Student: The target is a flowering-plant protein of the bifunctional inhibitor/lipid-transfer protein/seed storage 2S albumin superfamily.

Target: MILSCAGSDPDKDRKECTEQLVGLATCLPYVGGNAKAPTPDCCSGLKQVLKTSKKCLCVIIRDRNDPELGLTINVTLALGLPSVCNAPANVSQCPGMSSDL

Starting nanobody, numbered sequentially: QVQLVQSGGGLVQAGGSLRLSCAASVRDFGFYRIGWYRQAPGKQRELVADIKANGITKYADSGKGRFTISRDNAKNTVYLQMNRLKPEDTAVYYCHARNALDSDYHAWGQGTQVTVSS

Predicted structure:
Amino acid sequence: MILSCAGSDPDKDRKECTEQLVGLATCLPYVGGNAKAPTPDCCSGLKQVLKTSKKCLCVIIRDRNDPELGLTINVTLALGLPSVCNAPANVSQCPGMSSDL
Amino acid sequence: QVQLVQSGGGLVQAGGSLRLSCAASVRDFGFYRIGWYRQAPGKQRELVADIKANGITKYADSGKGRFTISRDNAKNTVYLQMNRLKPEDTAVYYCHARNALDSDYHAWGQGTQVTVSS
Repeated sequence: MILSCAGSDPDKDRKECTEQLVGLATCLPYVGGNAKAPTPDCCSGLKQVLKTSKKCLCVIIRDRNDPELGLTINVTLALGLPSVCNAPANVSQCPGMSSDL
Repeated sequence: QVQLVQSGGGLVQAGGSLRLSCAASVRDFGFYRIGWYRQAPGKQRELVADIKANGITKYADSGKGRFTISRDNAKNTVYLQMNRLKPEDTAVYYCHARNALDSDYHAWGQGTQVTVSS
């Protein structure tokens, strides 16, 4: 039996990232447009995720428009968040997200 | 694992109001979707109101216009305000939390009895 090599399972990708994204829950008001600035907890969580799990940021941005997620993420605010938090400058572009812009 | 503690409920006369509370023990509450469900004796559990992580709400027809779901992310708490209560609202009310990223992170509250006397 050939296990599928076609396409990833978005639910599996999100499951693999859930623990790594815990620290970003406090960023949601900012990236959703409901807060003027990120909180210190948001920025600390972002720095940790950028250090250890950049792929997980891409997963949540990729899936931001899935109505089952029930999240509101403005991509411009999300992409600008590292700069606002003074986080490391070497953030990689997310695969596939460039096609949306 | 998610743990939910419910409060509120009790006995009220028809036309009265109650507010139910559901407090969650999680660090990532902002990723959770919370729903209120009810189950009357001999009936299936049914959705009453739902609030997504982004605050978008949905209401079942039975409580629409009388019930309001809200969330306070700073307190890790979701509320159900029930106004103009009717005897047919008598049921055990449960909150249910589900992580938007991973449905394996979910839990039910312990249930709270709401009894509406005529």

Tutor: All structures and outcomes here come from prediction rather than measurement, so real binding may differ.

Student: How does binding shift, if at all, with the binder mutations Gly30Trp + Asn54Trp?

Tutor: It is predicted to shift sharply downward. The binder's Gly30, in CDR1, only grazes the target's Ala25 and Leu28. Its Asn54, in CDR2, hydrogen-bonds to the target's Gly70 backbone and Thr72, and rests against Leu71. The variant has no reliable bound arrangement, perhaps because tryptophan is too bulky at one or both sites.

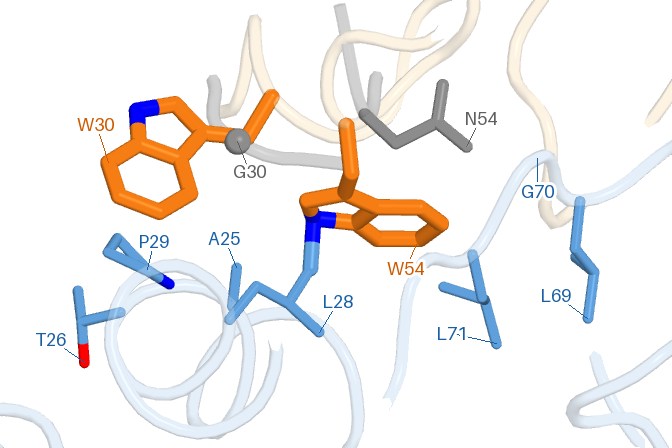
Gly30Trp + Asn54Trp near the target's Ala25, Leu28, Gly70 and Leu71, with old side chains gray, new ones orange and target residues blue. Here and below, any dashes link polar atoms that lie close in one sampled model; the text goes by what most predictions agree on, which may be fewer bonds.

Student: Would the binder do better or worse after Leu101His + Asp102Trp?

Tutor: Much worse, the model says. In CDR3, Leu101 lies against the target's Arg14, Thr18 and Leu21, and Asp102 against Lys15 and Thr18. The variant cannot be placed with confidence. A polar ring at 101 and a large one at 102 may fit this helix poorly.

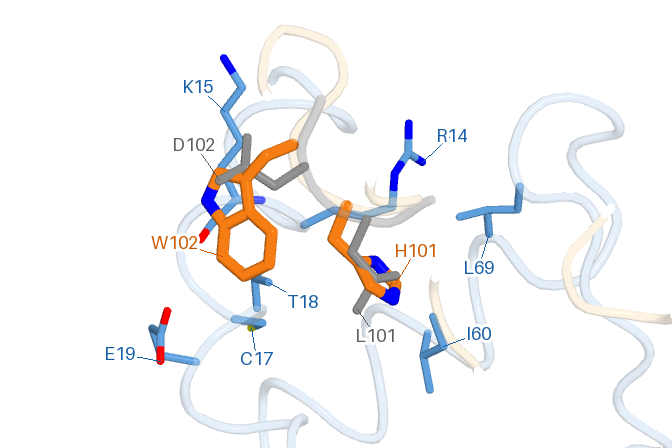
Leu101His + Asp102Trp laid onto the parent's pose, near target residues Arg14, Lys15 and Thr18.

Student: With Arg27Tyr + Arg98Lys, does the binder become less sticky?

Tutor: Yes, far less, by prediction. Arg27 in CDR1 leans on the target's Val22, while Arg98 in CDR3 just brushes its Glu68. No dependable complex emerges, and these modest contacts don't explain why.

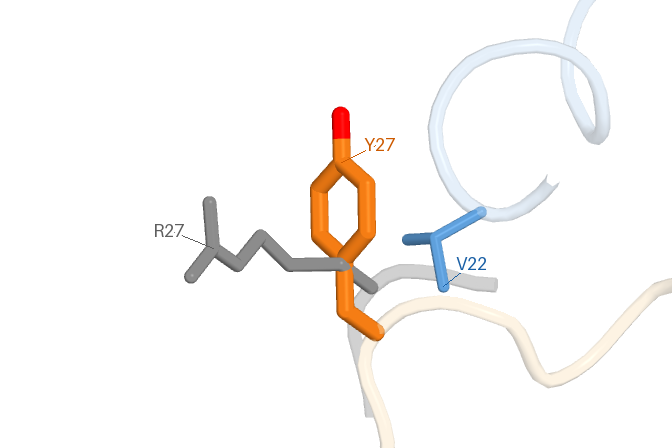
Arg27Tyr beside the target's Val22.

Student: I'm worried Ala53Pro + Ile56Val might wreck binding. Should I be?

Tutor: No, it is predicted to enhance it, and this becomes the parent. In CDR2, Ala53 hardly reaches the target's Gly70 and Leu71, whereas proline nestles against both and may stiffen the binder's loop. Position 56 makes no lasting contact either way, and the binder's Phe31 loses touch with the target's Leu24. Proline is the likelier contributor, though it isn't tested alone.

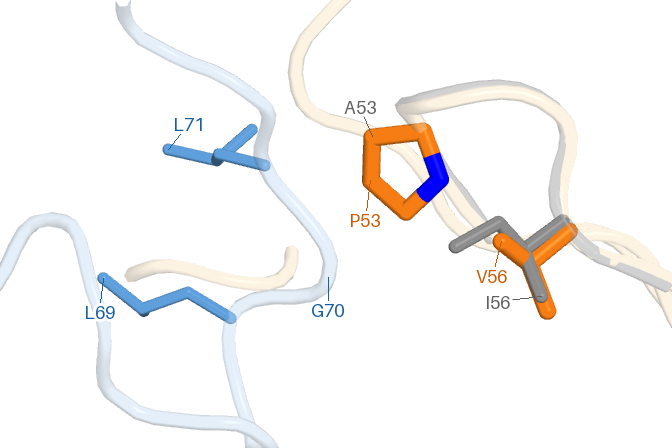
Ala53Pro + Ile56Val with the target's Leu69, Gly70 and Leu71.

Student: Characterise the effect of Asp28Glu + Asp102Glu.

Tutor: Strongly unfavourable: predicted binding suffers. Asp28 in CDR1 sits against the target's Val22, and Asp102 against Lys15 and Thr18. The charges are preserved, yet no convincing pose remains, suggesting that extra length is unwelcome in at least one place.

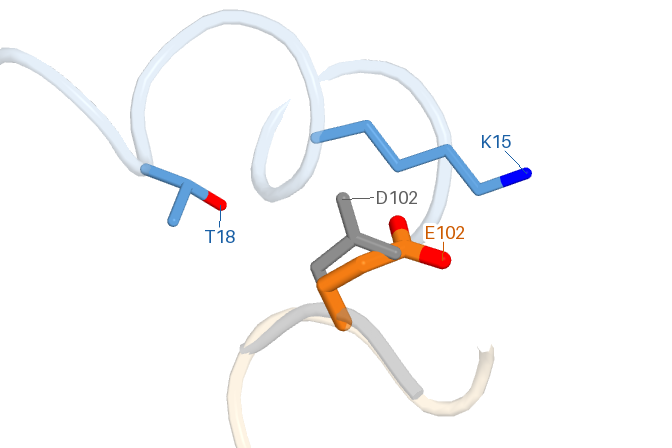
Asp102Glu beside the target's Lys15 and Thr18.

Student: How does Asp28Ile + Leu101Arg compare with the parent in affinity?

Tutor: It falls far short in the prediction, with no trustworthy placement. Asp28's contact with the target's Val22 and Leu101's with Thr18 and Leu21 have no clear replacements. Arginine brings charge to a largely nonpolar patch, a plausible cost, but Ile28 could also be responsible.

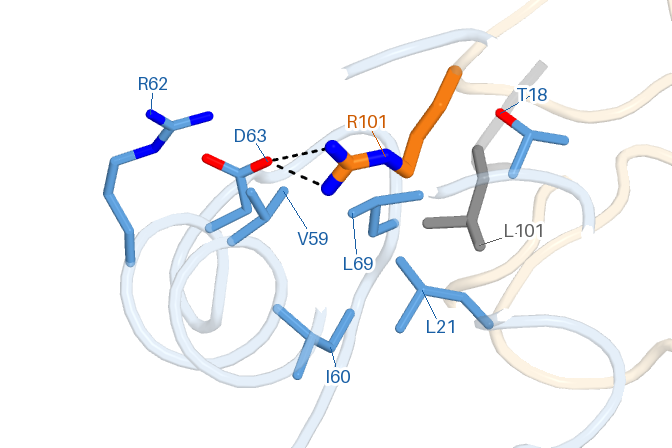
Leu101Arg near the target's Thr18, Leu21, Ile60 and Leu69.

Student: How does binding shift with Arg27His + Pro53Ala?

Tutor: Downward, in the model. Histidine only skims the target's Val22 and Ala25, where arginine rests firmly on Val22. Alanine gives up proline's close fit against Gly70 and Leu71. That agrees with proline being useful, although both sites loosen together.

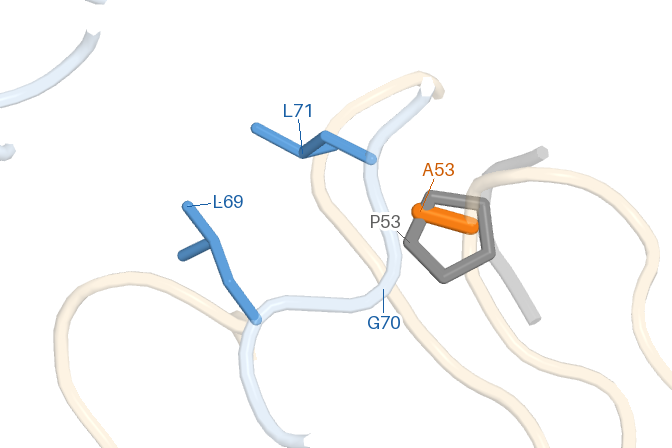
Pro53Ala beside the target's Leu69, Gly70 and Leu71.

Student: Better or worse after Ala100Val + Tyr105Ile?

Tutor: Better, as predicted, so both CDR3 mutations carry forward. Valine keeps alanine's contact with the target's Leu69 and offers more hydrophobic surface, which may help. Ile105 loses tyrosine's hydrogen bond to Glu19 and most of its contact with Thr18. That bond appears dispensable, but the contacts don't settle which mutation brings the gain.

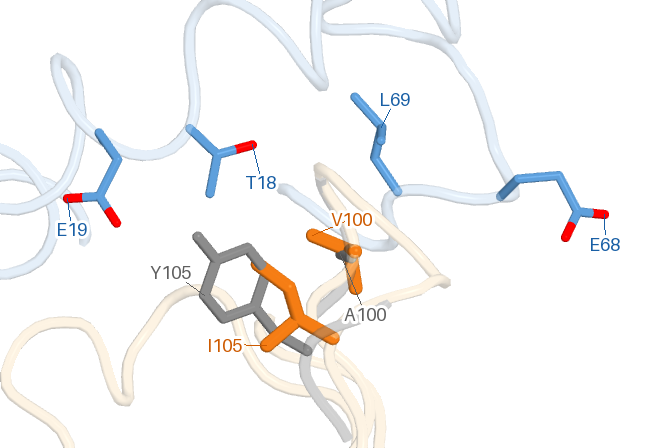
Ala100Val + Tyr105Ile with the target's Thr18, Glu19, Glu68 and Leu69.

Student: Does Arg27Ile + Phe31Ile make the binder less sticky?

Tutor: Yes, it is expected to be much less sticky, and no reliable pose is found. Arg27 meets the target's Val22, while Phe31 in CDR1 covers a hydrophobic patch of Leu21, Ala25, Leu28 and Leu71. Isoleucine is also greasy, but may be too small to span it. The change at 27 could contribute too.

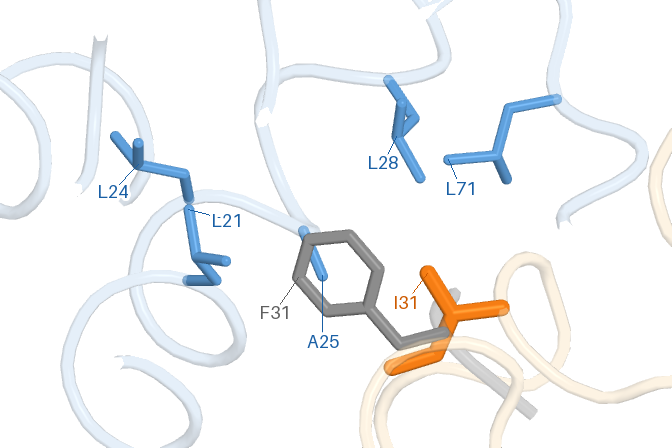
Phe31Ile among the target's Leu21, Leu24, Ala25, Leu28 and Leu71.

Student: Should I worry about Asp28Tyr + Gly30Arg?

Tutor: Yes, binding is predicted to worsen. Tyr28 keeps the contact with the target's Val22 and adds Ala25. Arg30 reaches Pro29, replacing glycine's faint contacts with Ala25, Leu28 and Leu71. The binder's Phe31 also gains Val22, and its Arg33 forms a salt bridge with Glu68. These additions don't explain the decline; possibly the loop needs glycine's flexibility.

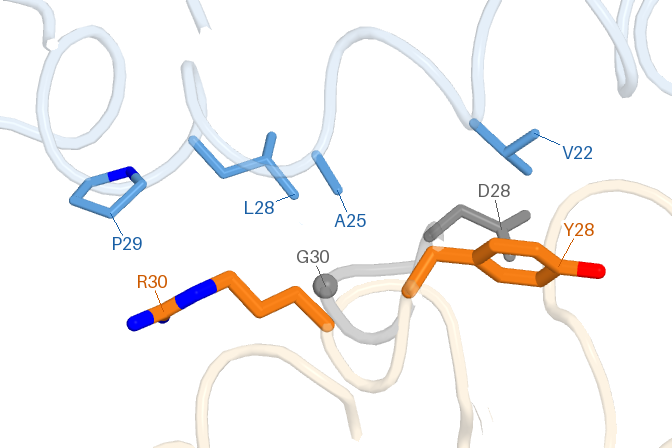
Asp28Tyr + Gly30Arg near the target's Val22, Ala25, Leu28 and Pro29.

Student: Characterise Arg27Trp + Phe31Trp.

Tutor: Neutral: predicted binding is about unaltered, and the parent stays. Trp31 retains phenylalanine's contacts, adds the target's Leu24 and Ile60, and hydrogen-bonds to the Leu21 backbone. Trp27, however, largely lets go of Val22. A gain may offset a loss, or neither may matter much. The patch does seem to have room for a larger aromatic ring.

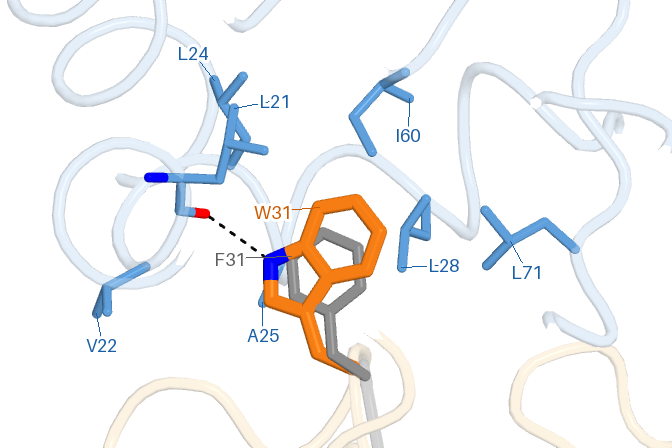
Phe31Trp among the target's Leu21, Leu24, Ala25, Leu28, Ile60 and Leu71.

Student: How does Ile34Met + Ser103Arg compare with the parent?

Tutor: It outperforms it in predicted affinity and becomes the new parent. Position 34 in CDR1 has no persistent target contact before or after. Neither does Ser103 in CDR3, but arginine there forms a salt bridge with the target's Asp11, despite the like charge of its Arg14 nearby. The binder's Leu101 also gains a backbone hydrogen bond with Lys15. Either new bond may help, as might methionine indirectly.

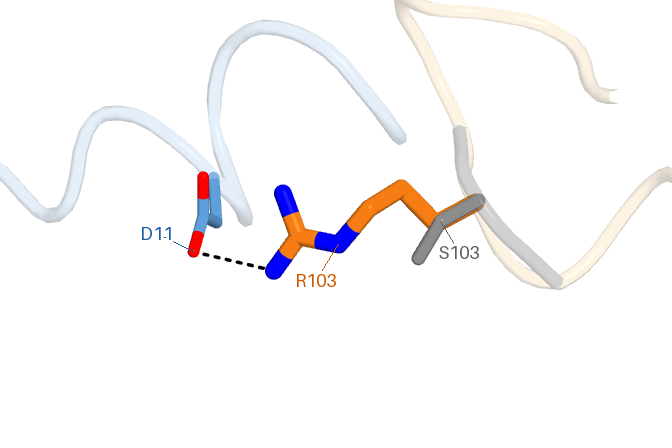
Ser103Arg and the target's Asp11.

Student: Does binding shift with Asp102Asn + Asp104Tyr?

Tutor: Not appreciably, by the prediction, so the parent is kept. Asparagine is close to aspartate in shape and still fits against the target's Lys15 and Thr18. Tyr104, in CDR3, loses aspartate's salt bridge and only brushes Lys15. Neither negative charge appears essential.

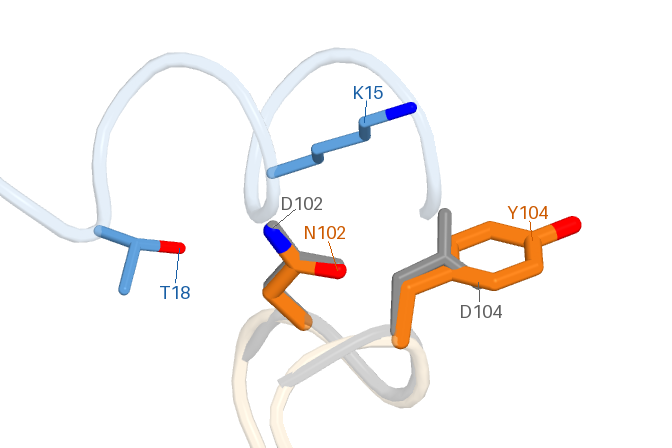
Asp102Asn + Asp104Tyr beside the target's Lys15 and Thr18.

Student: Better or worse after Val100Leu + Asp102Asn?

Tutor: Worse, according to the model. Leu100 still meets the target's Leu69, and Asn102 still meets Lys15 and Thr18, so the contacts offer no explanation. Since the previous variant tolerates Asn102, I suspect leucine's extra reach fits less well.

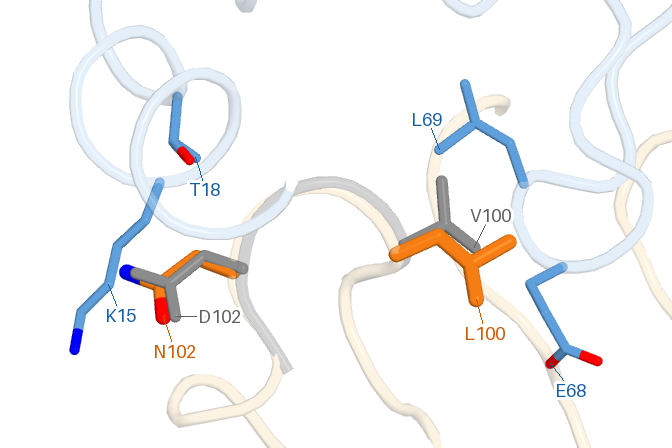
Val100Leu + Asp102Asn with the target's Lys15, Thr18, Glu68 and Leu69.

Student: Is the binder less sticky with Asn54His + Arg103Val?

Tutor: No, it is predicted to be about equally sticky, and the parent stands. Histidine preserves asparagine's hydrogen bonding to the target's Gly70 backbone and its fit against Gly70 and Leu71. Val103 loses the Asp11 salt bridge but also escapes Arg14's like charge. Those effects may cancel, which cautions against crediting the earlier gain to that bridge alone.

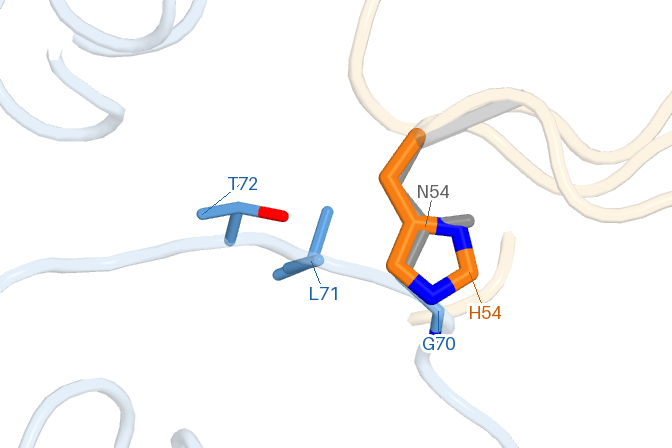
Asn54His beside the target's Gly70, Leu71 and Thr72.

Student: Might Asp102Thr + Asp104Leu wreck binding?

Tutor: Yes, it is predicted to worsen greatly. Thr102 keeps the target's Thr18 but loses Lys15, Leu104 gives up the salt bridge and scarcely reaches Lys15, and the binder's Leu101 loses its backbone bond to that lysine. Because the Tyr104 variant manages without the bridge, the likelier cause is this wider loss of grip around Lys15.

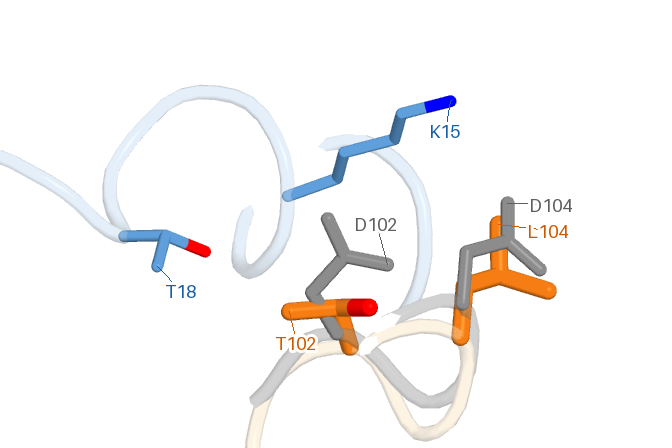
Asp102Thr + Asp104Leu beside the target's Lys15 and Thr18.

Student: Which design comes out best overall?

Tutor: The one carrying Ile34Met + Ala53Pro + Ile56Val + Ala100Val + Ser103Arg + Tyr105Ile. It is predicted to bind far better than the start, with moderate confidence in the modelled interface.

Final nanobody: QVQLVQSGGGLVQAGGSLRLSCAASVRDFGFYRMGWYRQAPGKQRELVADIKPNGVTKYADSGKGRFTISRDNAKNTVYLQMNRLKPEDTAVYYCHARNVLDRDIHAWGQGTQVTVSS

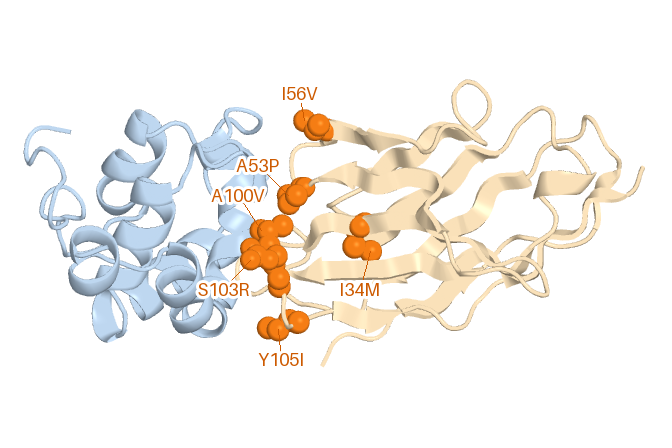
The whole final complex, with the target pale blue, the binder pale orange and side chains that differ from the start as orange spheres.

Student: What does this target want from a binder?

Tutor: The predictions favor hydrophobic cover for its helices and a close fit to its Gly70 loop, though paired mutations make each preference an inference.

In CDR1, they favor an aromatic residue at 31, phenylalanine or tryptophan, over the target's Leu21, Ala25, Leu28 and Leu71, with the binder's Arg27, Asp28 and Gly30 retained. In CDR2, Lys52 hydrogen-bonds to the target's Pro67 backbone, proline suits 53, and asparagine or histidine at 54 bonds to the Gly70 backbone.

In CDR3, they favor compact valine at 100 against the target's Leu69, leucine at 101 against Thr18 and Leu21, and aspartate or asparagine at 102 against Lys15. Salt bridges from the binder's Arg103 and Asp104 look replaceable.

They argue against bulk at 30, a smaller side chain at 31, polar or charged residues at 101, longer ones at 100 or 102, and losing hold of the target's Lys15. Added contacts alone do not guarantee better predicted binding.